# Fitting a helical minibinder to a STAS/SEC14 domain

How can a binder cover a greasy helical face and also suit the charges around it? This site, on a STAS/SEC14 domain-containing protein from Pseudomonadota, mixes nonpolar side chains with glutamates and arginines. The binder is an 88-residue helical miniprotein.

Target sequence: MSATFSIDTEPELDLVRITMAGLFTSEDIKAFYEARDAAHARLTCRRNWHLTINDLRGMKIQPQESVVRFQQMLGAPEYRSRRLAFVIGRTLARSQLQRALSERGPDTRCFDSVAEAEAWLFQGAIMGSLRAAG

Starting binder: NRREREDDDEDEEELLEALRALENGGLDEMIPILRRIIRILRRIIKRRKGSGKAVRNLRRLLNELKRLLRELIREQRRRMRRRRRRRR

Backbone model:
Amino acid sequence: MSATFSIDTEPELDLVRITMAGLFTSEDIKAFYEARDAAHARLTCRRNWHLTINDLRGMKIQPQESVVRFQQMLGAPEYRSRRLAFVIGRTLARSQLQRALSERGPDTRCFDSVAEAEAWLFQGAIMGSLRAAG
Amino acid sequence: NRREREDDDEDEEELLEALRALENGGLDEMIPILRRIIRILRRIIKRRKGSGKAVRNLRRLLNELKRLLRELIREQRRRMRRRRRRRR
């Protein structure tokens, strides 16, 4: 099964939307890196102020070398989100992801649905906008 | 105006309470909490004068919360339909 992904930016919401599916080779991961760079270039907020939702419901269990590469990508400080939400079902893949995320702290969470993930992401956005308006 | 500040402070406290509740709730709890957040945010926006960037940002977020509420209701309905199928 080949890898697919999409990365979209909604600058008005400071939001990056990612969908990933399938099994990623090194070449797929390189293409994903390039698309992430392009998507982040469309953001208009200050560095690290953006929100990210990553829908992984279509992902297969990845080989460990690919997990390491994705962890390195998540660890890059210039791409770190204010909040990062993953959408992934309660499967072994979710357990693999949660273990890989154990060091990221409370700004990263997993959810069963896009709607639940967005509720959590926008909770932080409302608080920030309220402070700025007040 | 002291009364306007007191109303704003009360609405902000209520909003913060609802936001904390939203963070910890499951899908079924999120829907009524989000309705409450939308109502509070409407009052805050209506009370504030002008069209500054901060007020425009709040209006934009209000619109997204309304869309999000619709999506949460759709997801709740999908989960109910799945439960009905599995009872067969």

All structures and effects on binding here are computed, not measured. Each step mutates the parent sequence, the best binder so far, and mutations carry forward only where stated.

## Arg67→Ser

Problem: What does Arg67→Ser do in the binder's third helix?

Solution: Predicted binding is weaker. Arg67 forms a salt bridge with target Glu118, despite lying near the like-charged Arg17. With serine, no reliable binding arrangement emerges, suggesting that the bridge outweighs the repulsion.

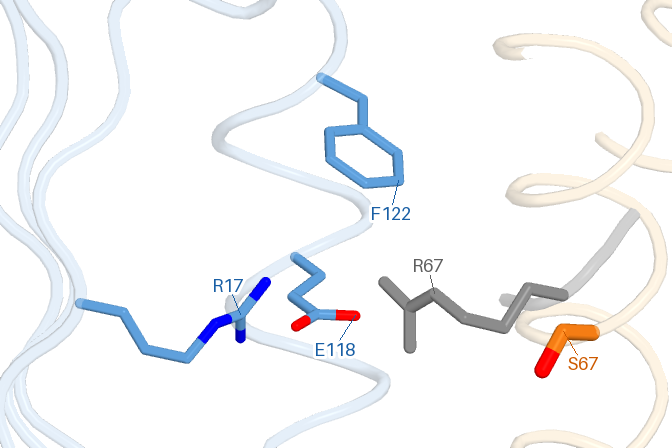
Arg67→Ser, with the old side chain gray, the new one orange, and target Arg17, Glu118 and Phe122 blue. These views use one predicted model apiece and draw its polar contacts as dashes; the discussion ignores those that don't recur across predictions.

## Asn57→Arg

Problem: How does Asn57→Arg, earlier in that helix, fare?

Solution: It strengthens predicted binding and joins the parent sequence. Asparagine has no lasting contact, whereas arginine reaches target Ser129, and binder Arg60 gains a salt bridge with target Glu10. A long, positive side chain plausibly suits this acidic edge.

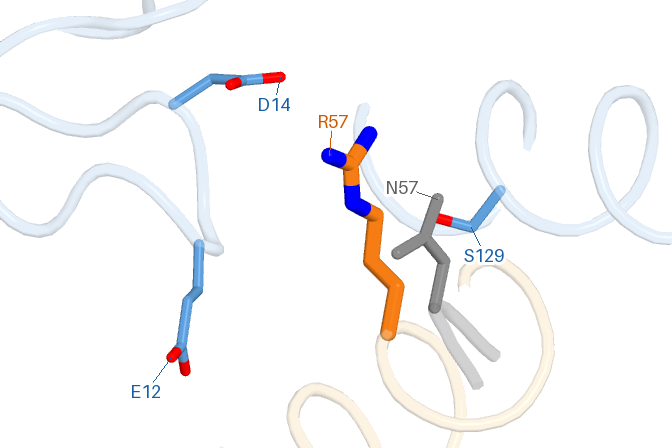
Arg57 replacing asparagine, with target Glu12, Asp14 and Ser129.

## Leu19→Tyr

Problem: What follows from Leu19→Tyr in the first helix?

Solution: Modelled binding weakens. Leucine rests against target Gln123, Ile126 and Met127; tyrosine loses Met127. Binder Leu15 picks up that methionine and Arg79 pairs with target Asp112, but binder Glu64 nears the like-charged target Glu118. The rigid ring may fit less well than leucine.

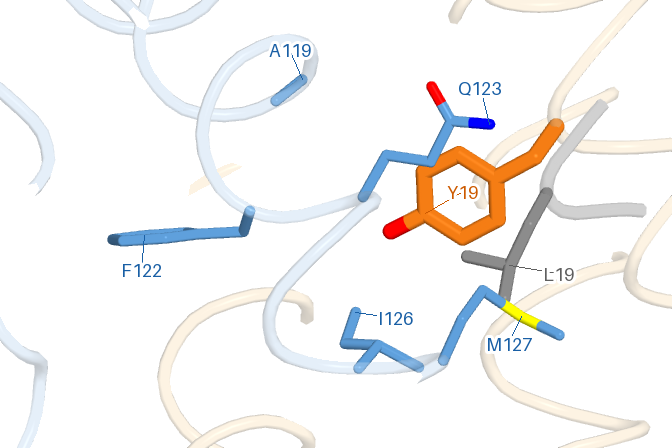
Leu19→Tyr, with target Gln123, Ile126 and Met127.

## Leu61→Val

Problem: What is the effect of Leu61→Val, midway along the third helix?

Solution: The prediction is weaker binding. Leucine spans target Leu13, Ala125 and Ile126, while valine reaches only Ile126, probably leaving this nonpolar patch underfilled.

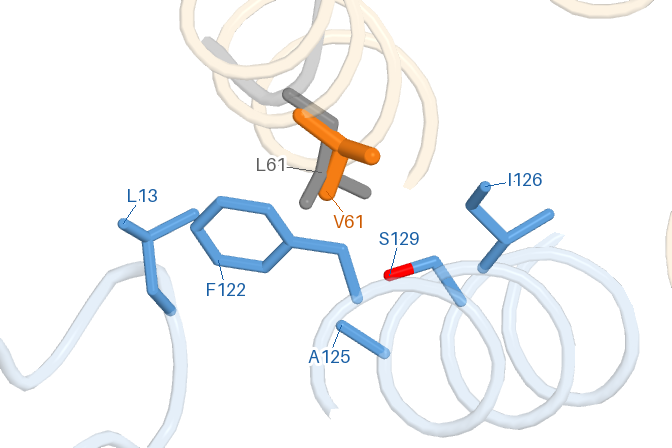
Leu61→Val, with target Leu13, Ala125 and Ile126.

## Glu75→Phe

Problem: What happens with Glu75→Phe, farther down the third helix?

Solution: Computed binding is weaker. Glutamate lies against target Ser113, but the binder now docks differently, with phenylalanine on target Leu13, Glu118 and Phe122. An exposed ring may draw it toward a competing, poorer arrangement.

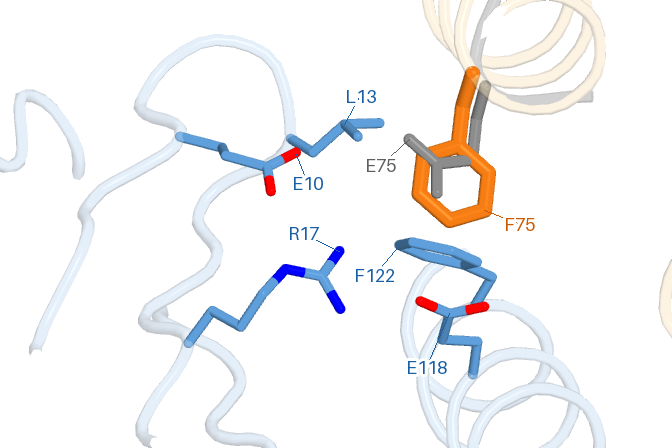
Glu75→Phe, with the old binder overlaid on the new pose and target Leu13, Glu118 and Phe122 drawn.

## Leu27→Val

Problem: How does the second helix respond to Leu27→Val?

Solution: Predicted binding is about the same. Both side chains touch target Glu116, so the extra length seems unnecessary. Binder Arg57 also approaches the positive target Arg82, without evident cost.

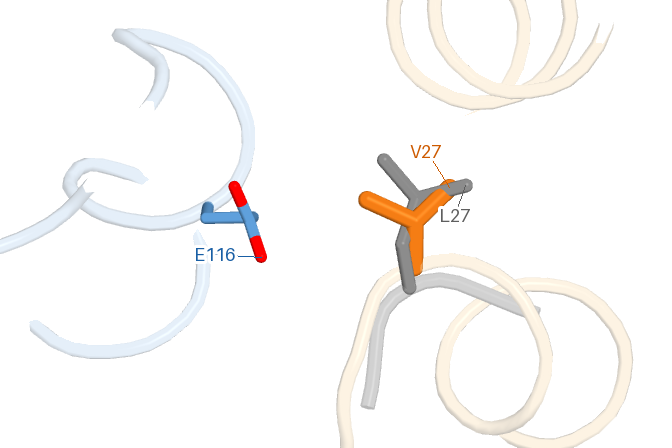
Leu27→Val beside target Glu116.

## Leu68→Val

Problem: What comes of Leu68→Val in the third helix?

Solution: Predicted binding is much stronger, and the parent sequence takes the mutation. Valine keeps leucine's contacts with target Ala115, Glu118 and Ala119 and adds Phe122, which binder Leu65 now touches too. The shorter side chain probably lets the helices settle closer together.

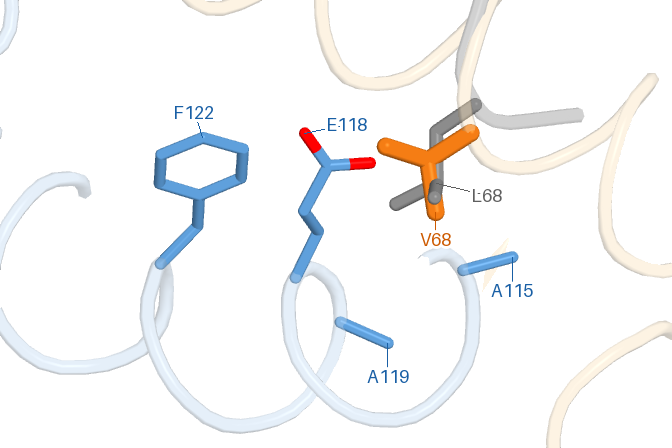
Leu68→Val, with target Ala115, Glu118, Ala119 and Phe122.

## Glu12→Leu and Leu15→Tyr

Problem: How do Glu12→Leu and Leu15→Tyr act together in the first helix?

Solution: The pair weakens modelled binding. Binder position 12 moves from target Leu130 to Met127. Leu15 only grazes target Ile126 and Leu130, whereas tyrosine presses on both, adds Met127 and hydrogen-bonds to Gln123's backbone. However, binder Leu19 loses Ile126, Met127 and its backbone hydrogen bond to Gln123. That trade may explain the decline, though neither mutation is tested alone.

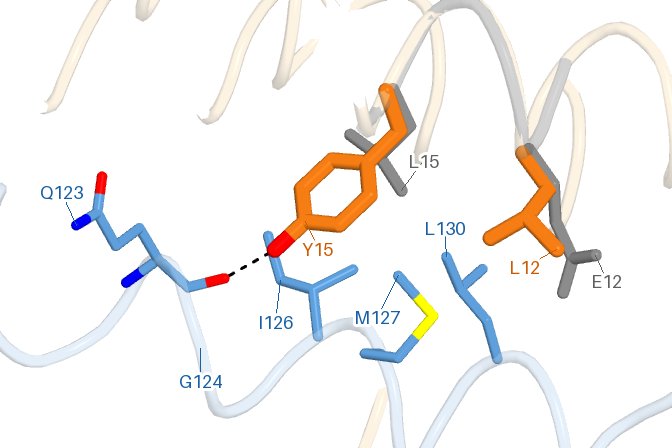
Glu12→Leu and Leu15→Tyr, with target Gln123, Ile126, Met127 and Leu130.

## Asn24→Asp

Problem: What does Asn24→Asp do in the loop after the first helix?

Solution: Little changes in predicted binding. Neither residue touches the target consistently, so the new charge apparently finds no partner.

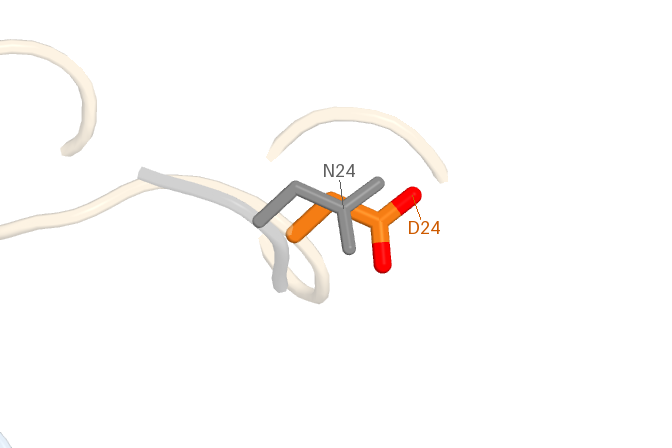
Asn24→Asp, with no target residue near enough to draw.

## Gly25→Ala and Leu61→Phe

Problem: What results from Gly25→Ala in that loop plus Leu61→Phe in the third helix?

Solution: Computed binding is stronger, and both mutations enter the parent sequence. Position 25 makes no stable contact either way. Phenylalanine covers target Leu13, Phe122, Ala125 and Ile126, as leucine does in the parent sequence. Binder Asn24 gains a hydrogen bond to target Arg109, while binder Met30 and Arg60 meet target Ala119 and Glu12, respectively. The ring may fill its patch better, or alanine may steady the loop; their contributions cannot be separated.

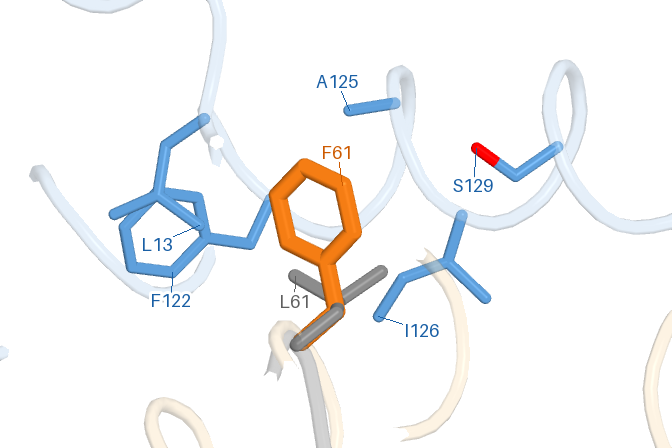
Leu61→Phe, with target Leu13, Phe122, Ala125 and Ile126.

## Arg48→Asp

Problem: What follows from Arg48→Asp in the loop after the second helix?

Solution: Predicted binding becomes far weaker. Arginine rests on target Ala133, but aspartate holds no contact, and the new contacts of binder Met30 and Arg60 disappear. A short, negative side chain may be ill suited to the nearby end of the target chain, with its carboxylate.

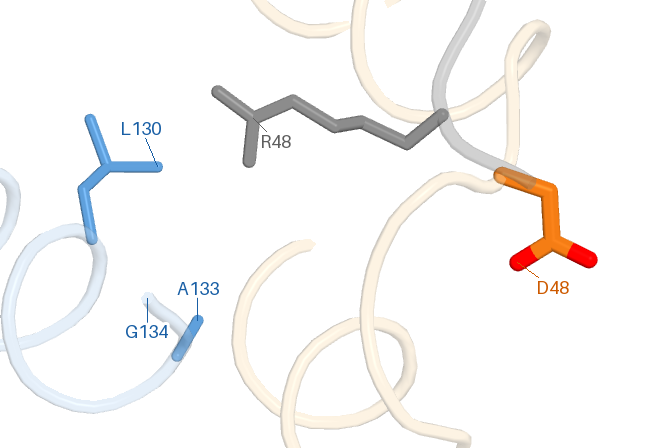
Arg48→Asp, with target Leu130, Ala133 and Gly134.

## Leu65→Phe

Problem: How does Leu65→Phe fare in the third helix?

Solution: Modelled binding holds roughly level. Either residue lies against target Phe122 and Ile126, so the ring seems to fit without adding anything.

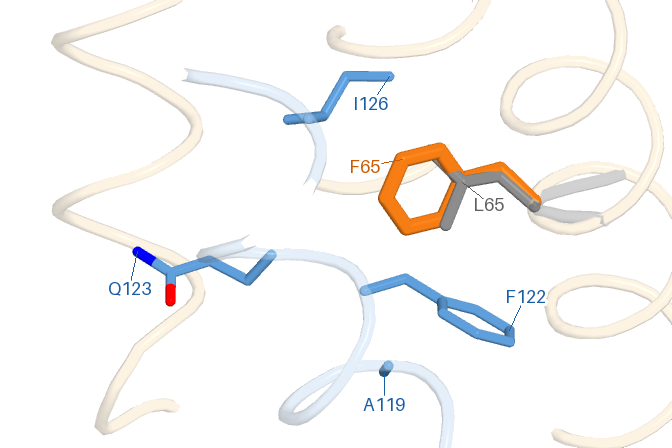
Leu65→Phe, with target Phe122 and Ile126.

## Arg47→Asn and Leu65→Phe

Problem: What if Arg47→Asn, ending the second helix, accompanies Leu65→Phe?

Solution: Predicted binding is essentially unchanged. Position 47 has no persistent contact before or after, and position 65 keeps target Phe122 and Ile126. Binder Ala54 leaves target Ala133, apparently at little cost.

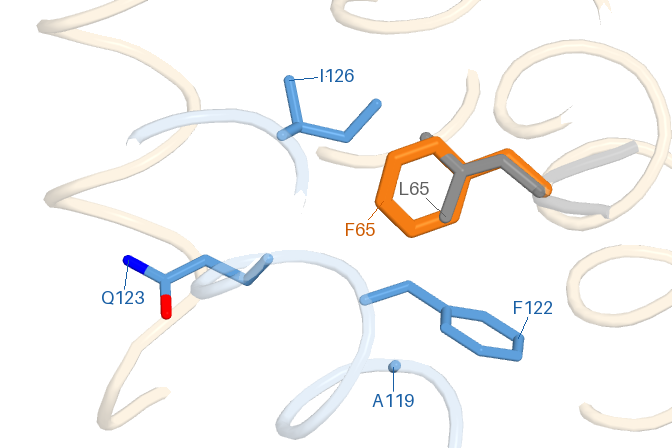
Leu65→Phe in the double mutant, with target Phe122 and Ile126.

## Leu58→Thr

Problem: What is the effect of Leu58→Thr in the third helix?

Solution: Computed binding barely moves. The smaller, polar threonine gives up leucine's contact with target Ser129, and binder Ala54 again leaves target Ala133. Both contacts appear dispensable.

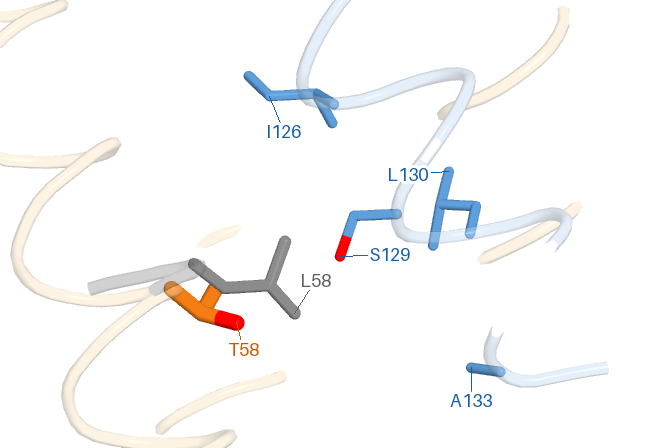
Leu58→Thr, with target Ser129 and Ala133.

## Ala54→Leu

Problem: What happens with Ala54→Leu, near the start of the third helix?

Solution: Much weaker binding is predicted. Alanine sits against target Ala133, and with leucine the complex cannot be modelled with confidence. Since losing that contact is tolerated in other steps, crowding is the likelier cause.

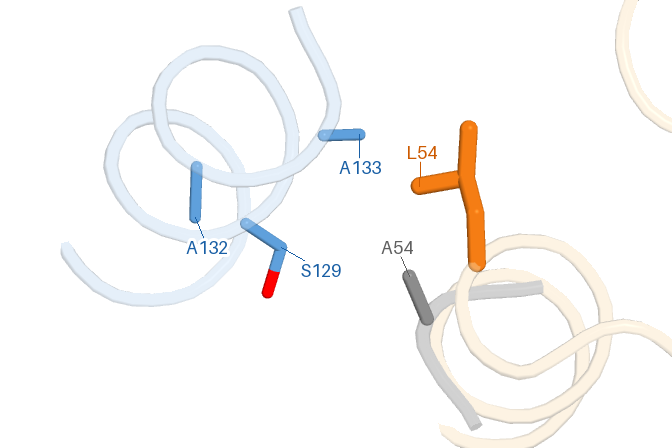
Ala54→Leu, with target Ser129, Ala132 and Ala133.

## Arg60→His

Problem: What does Arg60→His do in the third helix?

Solution: Predicted binding stays comparable. Arginine touches target Leu13 and forms a salt bridge with target Glu12; histidine merely touches the glutamate. Binder Arg57 also loses a hydrogen bond to that glutamate's backbone. These links seem to contribute little.

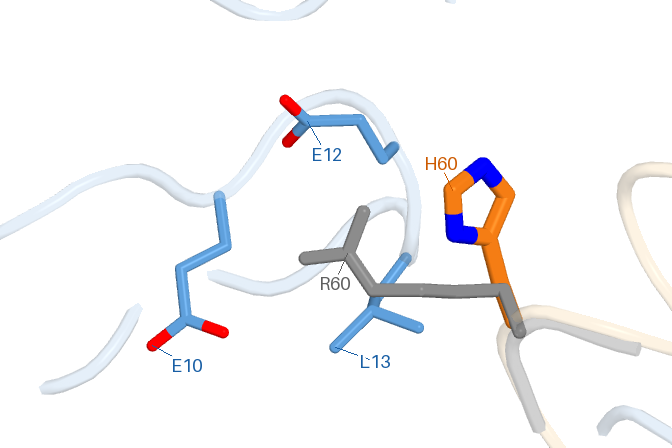
Arg60→His, with target Glu10, Glu12 and Leu13.

## Arg48→Glu and Arg60→Thr

Problem: How do Arg48→Glu in the loop and Arg60→Thr in the third helix combine?

Solution: Modelled binding is far weaker. Position 48 loses target Ala133, and position 60 loses target Glu12 and Leu13, with nothing stable replacing them. The aspartate result points toward the acid at 48, but threonine may share responsibility.

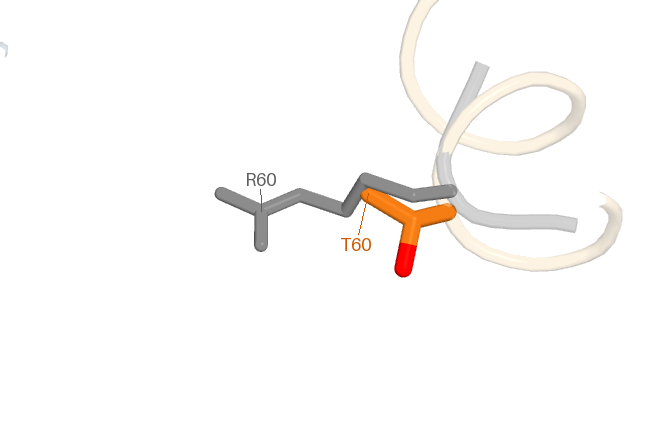
Arg60→Thr, with the old binder overlaid on the new pose and no target residue near enough to draw.

## Phe61→Val and Glu64→Leu

Problem: What comes of pairing Phe61→Val with Glu64→Leu in the third helix?

Solution: Together they weaken predicted binding. Valine retains target Ala125 and Ile126 but loses Leu13 and Phe122, which position 64 touches as either glutamate or leucine. Binder Glu23 gains a hydrogen bond to target Trp120, while binder Leu19 and Arg57 each lose one. Underfilling at 61 would match the earlier valine result, though leucine's effect is not isolated.

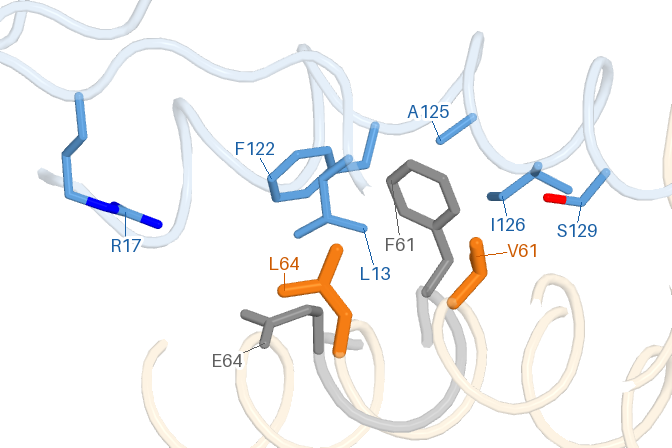
Phe61→Val and Glu64→Leu, with target Leu13, Phe122, Ala125 and Ile126.

## The resulting binder

The best design carries Gly25→Ala, Asn57→Arg, Leu61→Phe and Leu68→Val. Its interface is modelled with confidence, and its predicted binding is much stronger than the starting binder's.

Final binder: NRREREDDDEDEEELLEALRALENAGLDEMIPILRRIIRILRRIIKRRKGSGKAVRRLRRFLNELKRVLRELIREQRRRMRRRRRRRR

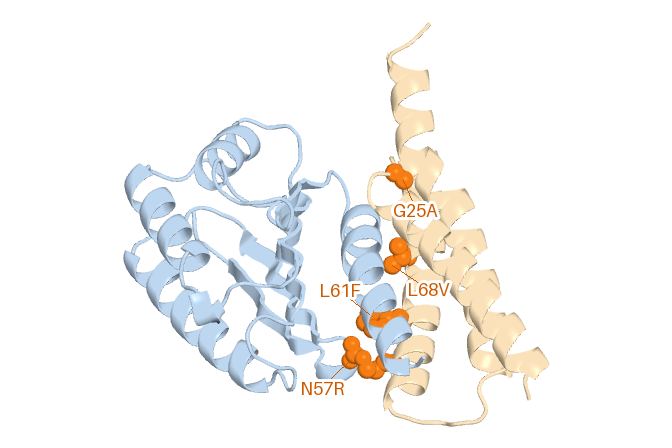
The whole final complex, with the target pale blue, the binder pale orange and the mutated side chains as orange spheres.

## What this target wants

The predictions favor a nonpolar core sized position by position. Binder position 61 suits a large side chain across target Leu13, Phe122, Ala125 and Ile126, while 68 suits compact valine against target Ala115 and Ala119. Leucine fits at 19, on target Ile126 and Met127, and either leucine or phenylalanine serves at 65.

Around the core, they favor binder Arg67 paired with target Glu118, Arg57 beside target Glu12 and Asp14, and Arg48 and a small Ala54 near target Ala133. Binder Glu23 bridges to target Arg83 and Arg109, and binder Arg79 to target Glu116, though neither is tested by mutation. Binder positions 24, 27, 47, 58 and 60 each tolerate a substitution.

The predictions argue against acids at binder position 48, bulk at 54, valine at 61, serine at 67, tyrosine at 19 and phenylalanine at 75.